Target, a bacterial DUF4183 domain-containing protein: MAFTTYLADALVNEIFGAVNFTPPTTIYIGLSSTLPTVAGGNITEPAIGTNGYARASVANNTTNFPTTSSNNKSNGVAINFPTSTGSWLAAAQLGYLFFSDTATGGNILGFAALNNPQVVASSGATLSFAAGSLTITIN

Starting design, a 94-residue minibinder: SNAPDGANPDDPNGVWIDTSLPDALKARLRKEVRRRLRKKPDISDANMDEVYDEVLAEQKGMTDEEYVHLMVVLIRIVLKVGKEVEAEQKLRNQ

Predicted starting complex, target first:
């Protein structure tokens, strides 16, 4: 699991070279059945708009992502996917998440394996990441 | 539960992104960064960027994930060692 080269390059250029990186105003979280690459590839996402799937979204602010403590940052609020209206990705095992700056396509910022892969096999599923469950450590 | 450190152990959906480098590698990087920065006339952003690029380009035999971890952690190493070397330079100029 890692940040992507897109984000790593943006951070390096922001720190050295003073090329501004504008943080996204909204962070989007998508799901993949396959392990993404650092290039932002190998993503097998449920079709957006099919069976209620859309990326979870969260405003990028200090309430939702409290100031870093001891090299750690976690989500300060629950991050919720829409309620399903059918299976996502033909009930494939969704073992990975990724962060993006857009609701569809866009730049991939990072990715990780879920502690517990998810399957959305039918309507009415309410997948959620509780406050504190998405943790980032840089050390 | 196999939850990593810093994750919520009671949340079955928790996830952890950890970009930590091995301590031995960080120690070698600090030494190499310090050696190069001590040769600079000052600790400007341009000089730190040059040292960052040179040290990064010398690292070999890494997986793609390890390399991205290195890209991020090396920023912190250069900034920290830069402050230390800058303080050394100011003491010598007193």
């Amino acid at each position: 699991m890692a940040f992507t080269t897109y984000l790593a390059d943006a951070l390096v250029n922001e720190i050295f070279g003073a090329v501004n990186f504008t943080p996204p105003t909204t962070i989007y979280i998508g799901l993949s059945s396959t392990l993404p690459t650092v290039a932002g590839g190998n993503i097998t996402e449920p079709a957006i708009g099919t069976n209620g799937y859309a990326r979870a979204s969260v405003a990028n602010n200090t309430t939702n992502f409290p100031t870093t403590s001891s090299n750690n940052k976690s989500n300060g609020v629950a991050i919720n996917f829409p309620t399903s209206t059918g299976s996502w990705l033909a009930a494939a095992q969704l073992g990975y998440l990724f962060f993006s700056d857009t609701a569809t396509g866009g730049n991939i910022l990072g990715f990780a394996a879920l502690n517990n892969p998810q399957v959305v096999a039918s309507s009415g599923a309410t997948l959620s990441f509780a406050a504190g469950s998405l943790t980032i450590t840089i050390n | 539960s196999n939850a990593p450190d810093g994750a919520n152990p009671d949340d079955p959906n928790g996830v952890w992104i950890d970009t930590s480098l091995p301590d031995a590698l960080k120690a070698r990087l600090r030494k190499e960064v310090r050696r190069r920065l001590r040769k600079k006339p000052d600790i400007s952003d341009a000089n730190m960027d040059e040292v960052y690029d040179e040290v990064l380009a010398e690292q070999k035999g890494m997986t793609d994930e390890e390399y991205v971890h290195l890209m991020v952690v090396l920023i912190r190493i250069v900034l920290k060692v830069g402050k230390e070397v800058e303080a050394e330079q100011k003491l010598r100029n007193q």

The site has two adjoining parts. The binder's strand, Val15 to Thr19, pairs with the target's backbone from Ser133 to Thr137, and the loop before it reaches target Asn115 and its neighbours. The binder's second and third helices cover the target's N-terminal residues and the helix that runs through Ala8, Val12 and Phe16. Every structure and binding outcome here comes from computation, and nothing has been measured.

## Mutant 1: W16R

Binder Trp16, in the strand, lies against target Thr135 and Thr137 and hydrogen-bonds to the latter. Per the model, W16R probably does not alter affinity for the target, and the starting design stays. Arginine only grazes these threonines, so the indole's contacts seem dispensable.

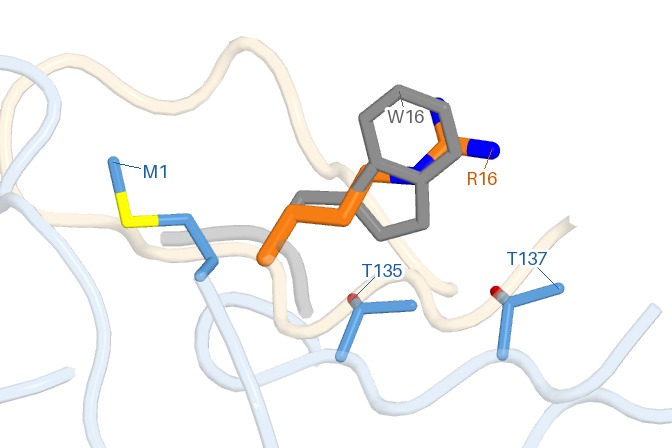
W16R beside target Met1, Thr135 and Thr137, with the old side chain gray, the new one orange and target residues blue. Only one of the repeated predictions is pictured each time, with dashes for its possible hydrogen bonds; the text follows the consensus of the predictions, so the two can differ.

## Mutant 2: D18V

Binder Asp18, also in the strand, just brushes target Met1 and Thr137. With D18V, the predicted association seems to hold, and the change is not kept. Valine makes little contact itself. Next door, binder Thr19 gains target Ile138 and a backbone bond to Asn139 but loses Phe3, among other shifts that may cancel out.

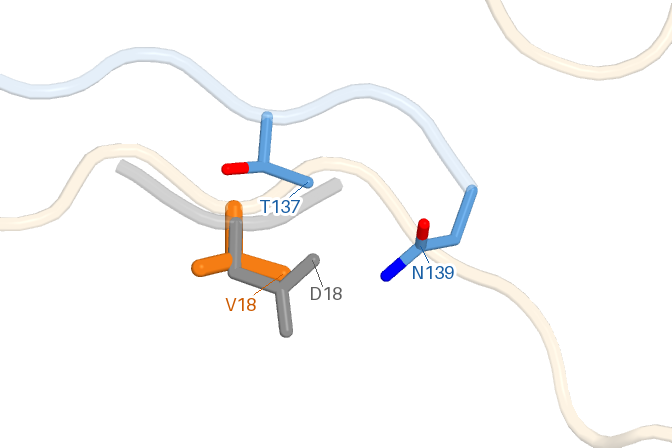
D18V beside target Thr137 and Asn139.

## Mutant 3: G6H and M71Y

Binder Gly6, in the loop, bonds through its backbone to target Thr135, while binder Met71, in the third helix, rests on target Ala8 and Asp9. Once G6H and M71Y are in the sequence, affinity is expected to be far lower, and both are dropped. The model cannot place this mutant reliably, so no contacts explain the result. A rigid ring may crowd the target helix, or the loop may need glycine's flexibility.

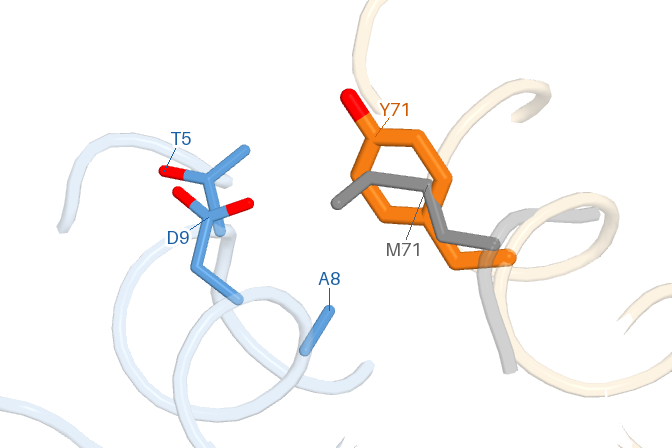
M71Y laid onto the earlier design's pose, with target Thr5, Ala8 and Asp9.

## Mutant 4: R76E

Binder Arg76, in the third helix, hydrogen-bonds to target Asn71 and the backbone of Ile138. Should R76E be adopted, the target is predicted to be held about equally tightly, so arginine stays. Glutamate hardly reaches target Asn71. The lost bonds may be worth little, as is common where water competes for polar groups.

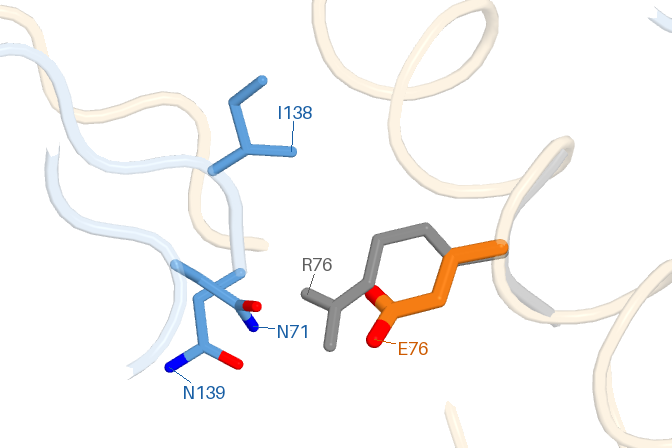
R76E beside target Asn71, Ile138 and Asn139.

## Mutant 5: T19I

Binder Thr19 ends the strand, touching target Phe3 and bonding to the backbone of Thr137. For the T19I mutant, the computed affinity improves greatly, making it the best design so far. Isoleucine contacts both Phe3 and Ile138 of the target, and its backbone pairs with Asn139 as well as Thr137. It retains threonine's strand-friendly β-branching while replacing the hydroxyl with hydrocarbon, which probably suits these nonpolar neighbours better.

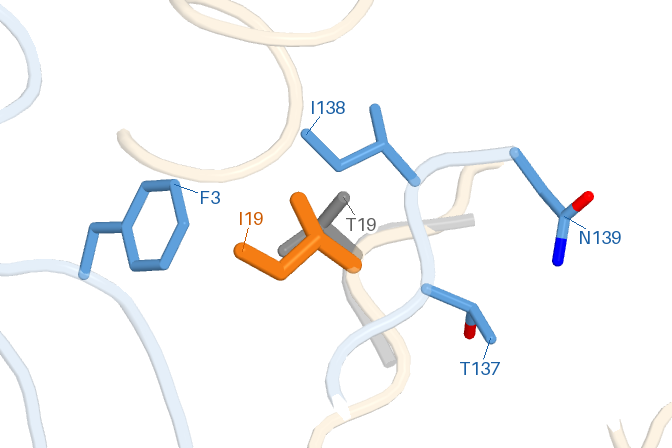
T19I among target Phe3, Thr137, Ile138 and Asn139.

## Mutant 6: G14Y and D45R

Binder Gly14, just before the strand, bonds through its backbone to target Asn115; binder Asp45, in the second helix, skims target Phe16. Per the model, G14Y with D45R probably boosts affinity, and both join T19I in the best design so far. Tyrosine retains backbone bonding to target Asn115 and lies across Ser133 and Thr135, while arginine makes only light contact around target Glu14 to Ala18. The ring's added surface may help, as may a positive charge near target Glu14, but neither change is tested alone.

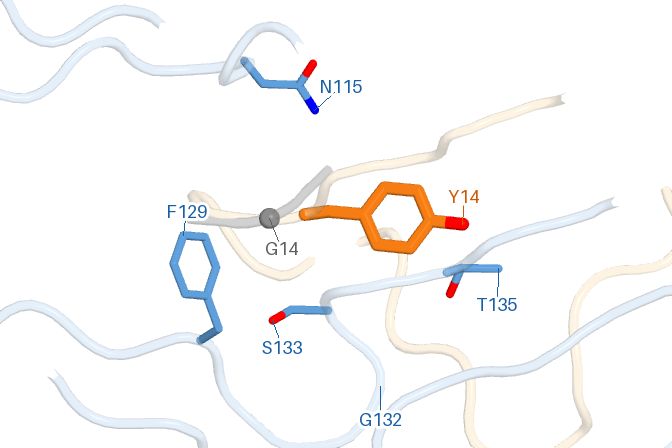
G14Y with target Asn115, Phe129, Gly132, Ser133 and Thr135.

## Mutant 7: D49R

Binder Asp49, in the second helix, sits against target Phe16. With D49R, the modelled association seems to improve, and this mutant becomes the best design so far. Arginine keeps target Phe16, adds Val12 and hydrogen-bonds to the target's Asn13. Its long aliphatic stem probably covers the nonpolar patch better than a short carboxylate does, leaving the charged tip to find a polar partner.

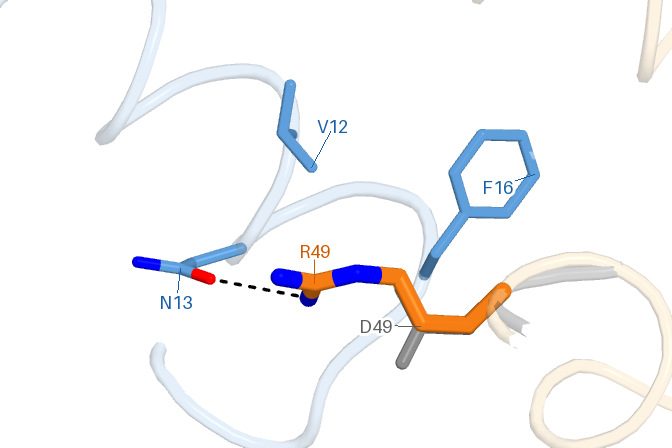
D49R beside target Val12, Asn13 and Phe16.

## Mutant 8: A7V and V72S

Binder Ala7, in the loop, touches target Thr135, and binder Val72, in the third helix, nestles among target Phe3, Ala8 and Ile138. Once A7V and V72S are in the sequence, predicted affinity is lower, and neither is kept. The new valine still meets target Thr135, but serine has only faint contact with target Phe3 and Ala8. A small polar group in that hydrophobic cluster is the likelier cause, though the pairing leaves this open.

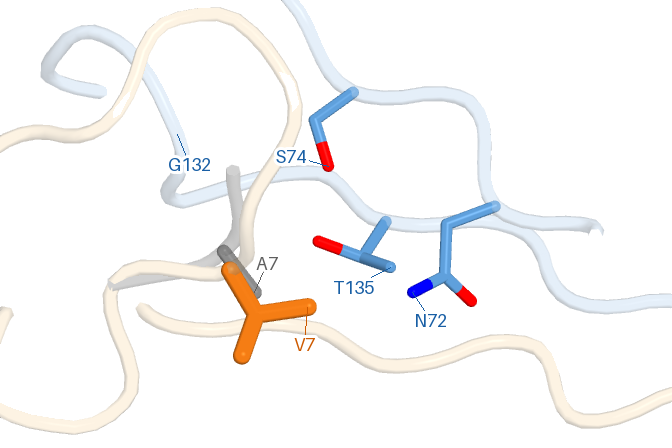
A7V with target Asn72, Ser74, Gly132 and Thr135.

## Mutant 9: D64V and M71V

In the binder's third helix, Asp64 touches target Val38 and Met71 touches target Ala8. Should D64V and M71V be adopted, the target is expected to be held far more weakly, so both are set aside. Each valine keeps the same partner, so their contacts do not explain the drop. Nearby, binder Glu65 loses target Phe111 and binder His69 loses target Ala2. Valine is a poor helix former, and the pair may disturb this helix.

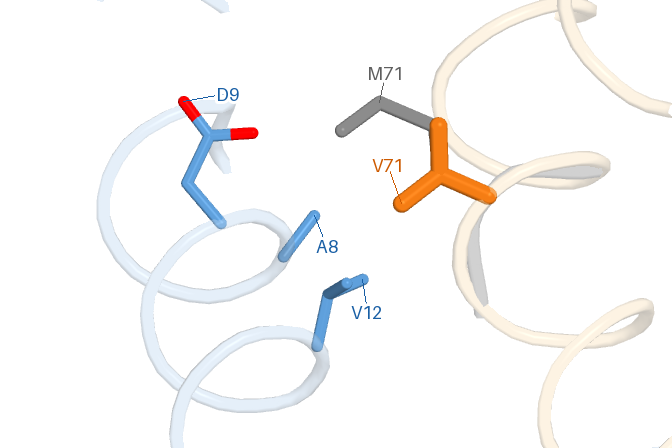
M71V beside target Ala8, Asp9 and Val12.

## Mutant 10: I17N

Binder Ile17, in mid-strand, presses against target Phe99, Ala112 and Ile136 while its backbone pairs with Thr135 and Thr137. For the I17N mutant, the computed affinity declines sharply, and isoleucine stays. Asparagine finds no stable contact, and the binder shifts on the target. Burying an amide among nonpolar groups is costly, which suggests that the strand pairing depends on a hydrophobic anchor here.

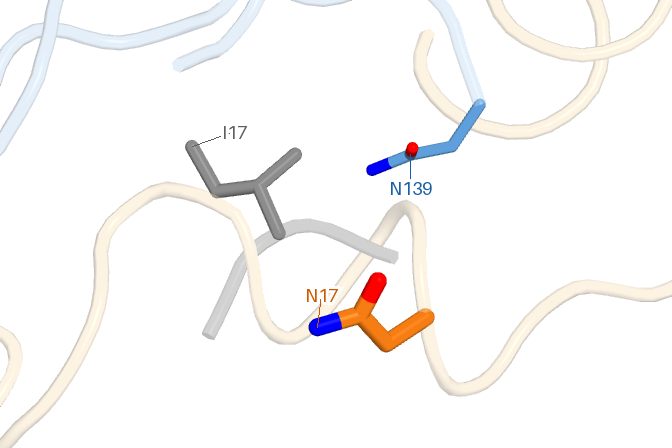
I17N with target Asn139, the old binder laid onto the new pose.

## Mutant 11: A7G

Binder Ala7 rests its methyl group on target Thr135. Per the model, A7G probably leaves affinity about where it is, and alanine is retained. Glycine only skims target Gly132 and Thr135, and binder Pro4 loses target Asn72, so these small loop contacts appear to contribute little.

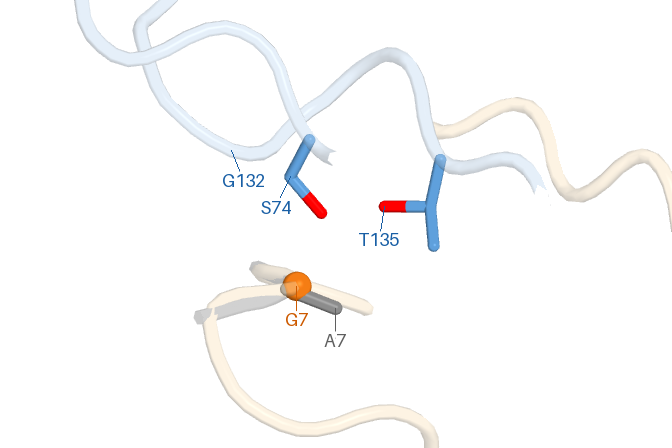
A7G beside target Ser74, Gly132 and Thr135.

## Mutant 12: D18G

In the best design so far, binder Asp18 hydrogen-bonds to target Thr137 and Asn139. With D18G, the predicted association seems to deteriorate, and the change is dropped. Glycine loses those bonds, and binder Ile19 loses target Ala2. Since valine is tolerated here in the starting design, glycine's loosening of the strand may matter as much as the missing carboxylate.

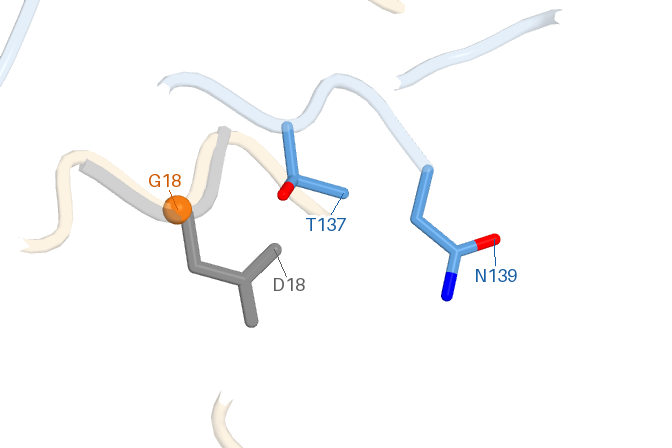
D18G beside target Thr137 and Asn139.

## Mutant 13: I19F

Binder Ile19 now contacts target Ala2, Phe3 and Ile138, with backbone bonds to Thr137 and Asn139. Once I19F is in the sequence, modelled affinity is far lower, so isoleucine stays. Phenylalanine keeps the nonpolar partners and adds target Ile136, but gives up the backbone bond to Asn139. Binder Tyr14 and Trp16 also lose packing against target Thr135 and Thr137, respectively. The ring is probably too bulky to fit without straining the strand pairing.

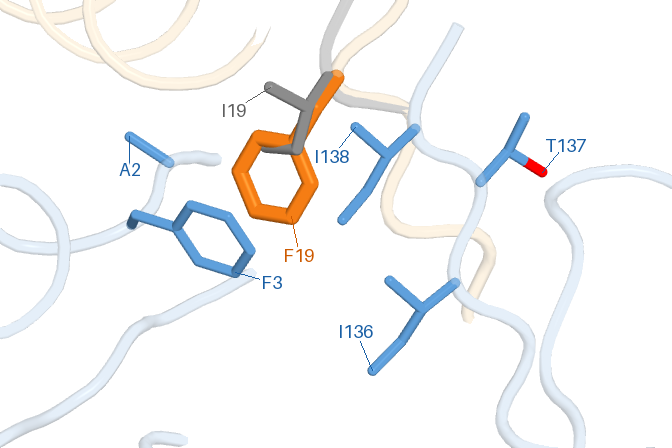
I19F among target Ala2, Phe3, Ile136, Thr137 and Ile138.

## Mutant 14: E65V and V72S

Binder Glu65, in the third helix, bonds to the backbone of target Met1 and lies against Ala2 and Phe111; binder Val72 contacts target Phe3, Ala8 and Ile138. Should E65V and V72S be adopted, the target is predicted to be held far more weakly, and neither is kept. Both new side chains make only glancing contact. The drop exceeds that of A7V with V72S, hinting at an added cost from losing the glutamate, although neither change is isolated.

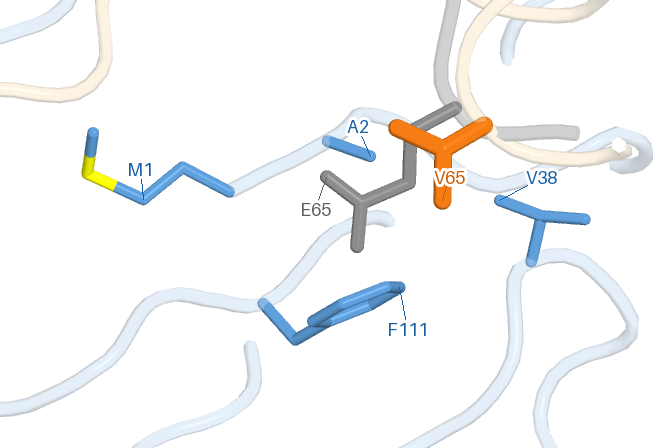
E65V with target Met1, Ala2, Val38 and Phe111.

## Mutant 15: L79I

Binder Leu79, further along the third helix, covers target Ile15 and Phe16. For the L79I mutant, the computed affinity holds steady, and leucine remains. Isoleucine meets the same partners, suggesting that this patch accepts either branching pattern in a hydrophobic residue of this size.

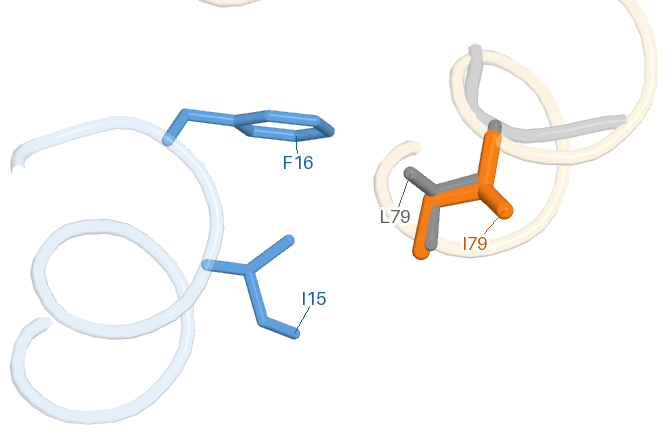
L79I beside target Ile15 and Phe16.

## Mutant 16: E65F and V73N

Binder Glu65 engages target Met1, Ala2 and Phe111, while binder Val73, on the same helix, touches target Asn139. Per the model, E65F with V73N probably lowers affinity greatly, and both are dropped. Phenylalanine preserves packing against target Ala2 and Phe111 but cannot hydrogen-bond to Met1, and asparagine scarcely reaches target Ile138 and Asn139. Both replacements of binder Glu65 forfeit that bond, making it a plausible cause, but each comes with another change.

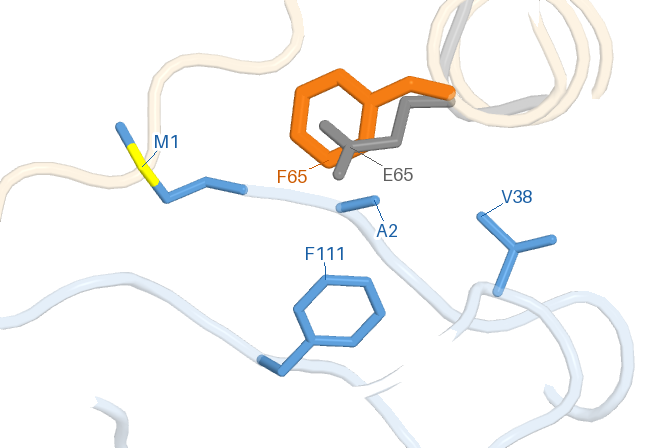
E65F with target Met1, Ala2, Val38 and Phe111.

## Mutant 17: D5L and V15R

Binder Asp5, in the loop, lightly touches target Thr68, Ser69, Asn72 and Ser74. Binder Val15 starts the strand, sitting against target Leu97, Leu114 and Leu134 and pairing with Ser133 and Thr135. With D5L and V15R, the predicted association seems to deteriorate severely, and neither is kept. The binder shifts: arginine leaves the leucine cluster and its backbone pairing for target Asn115, while the new leucine settles around target Phe81, Leu127 and Phe129. A charge probably cannot be housed in the cluster, though D5L may also encourage the move.

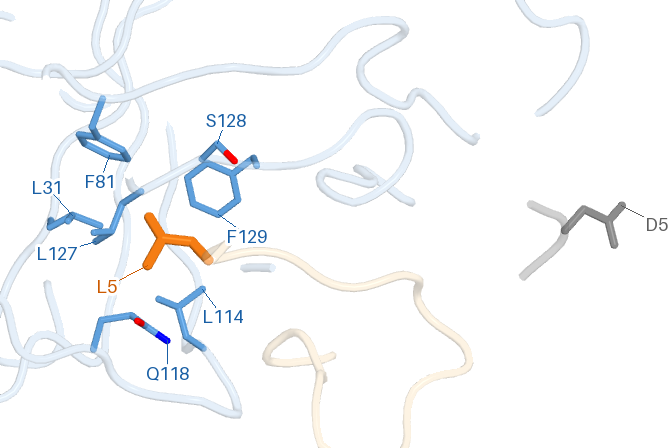
D5L with target Leu31, Phe81, Leu114, Gln118, Leu127, Ser128 and Phe129, the old binder laid onto the new pose.

## The design and its target

The best design overall is mutant 7, which carries G14Y, T19I, D45R and D49R and is predicted to bind far better than the start.

Its sequence: SNAPDGANPDDPNYVWIDISLPDALKARLRKEVRRRLRKKPDISRANMREVYDEVLAEQKGMTDEEYVHLMVVLIRIVLKVGKEVEAEQKLRNQ

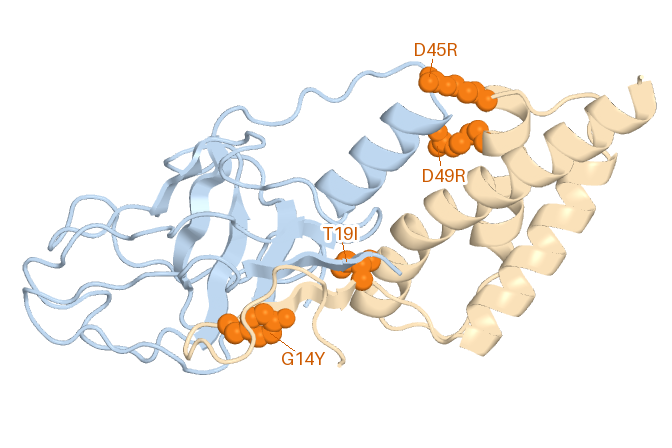
The whole final complex, with the target pale blue, the binder pale orange and side chains that differ from the start as orange spheres.

The predictions favor a binder strand paired with target Ser133 to Asn139 and anchored by aliphatic side chains at alternating positions. The clearest evidence is for binder Ile17, where asparagine fares far worse, and Ile19, which outranks both the more polar threonine and the larger phenylalanine. Binder Val15 appears to serve likewise, on the evidence of a paired change. The intervening binder positions, 16 and 18, are more tolerant, although glycine at 18 is disfavored.

Over the target helix, the predictions favor arginine at binder position 49, spanning target Val12 and Phe16, and accept leucine or isoleucine at 79. Binder Tyr14 and Arg45 are favored as a pair. Paired changes also suggest keeping binder Glu65 for its bond to the target's N-terminus, Met71 against target Ala8, and a hydrophobic residue at 72 between target Phe3 and Ile138. The predictions argue against polar or charged groups at the strand's anchors, multiple new valines in the third helix, and bulk that adds contact at the expense of backbone pairing.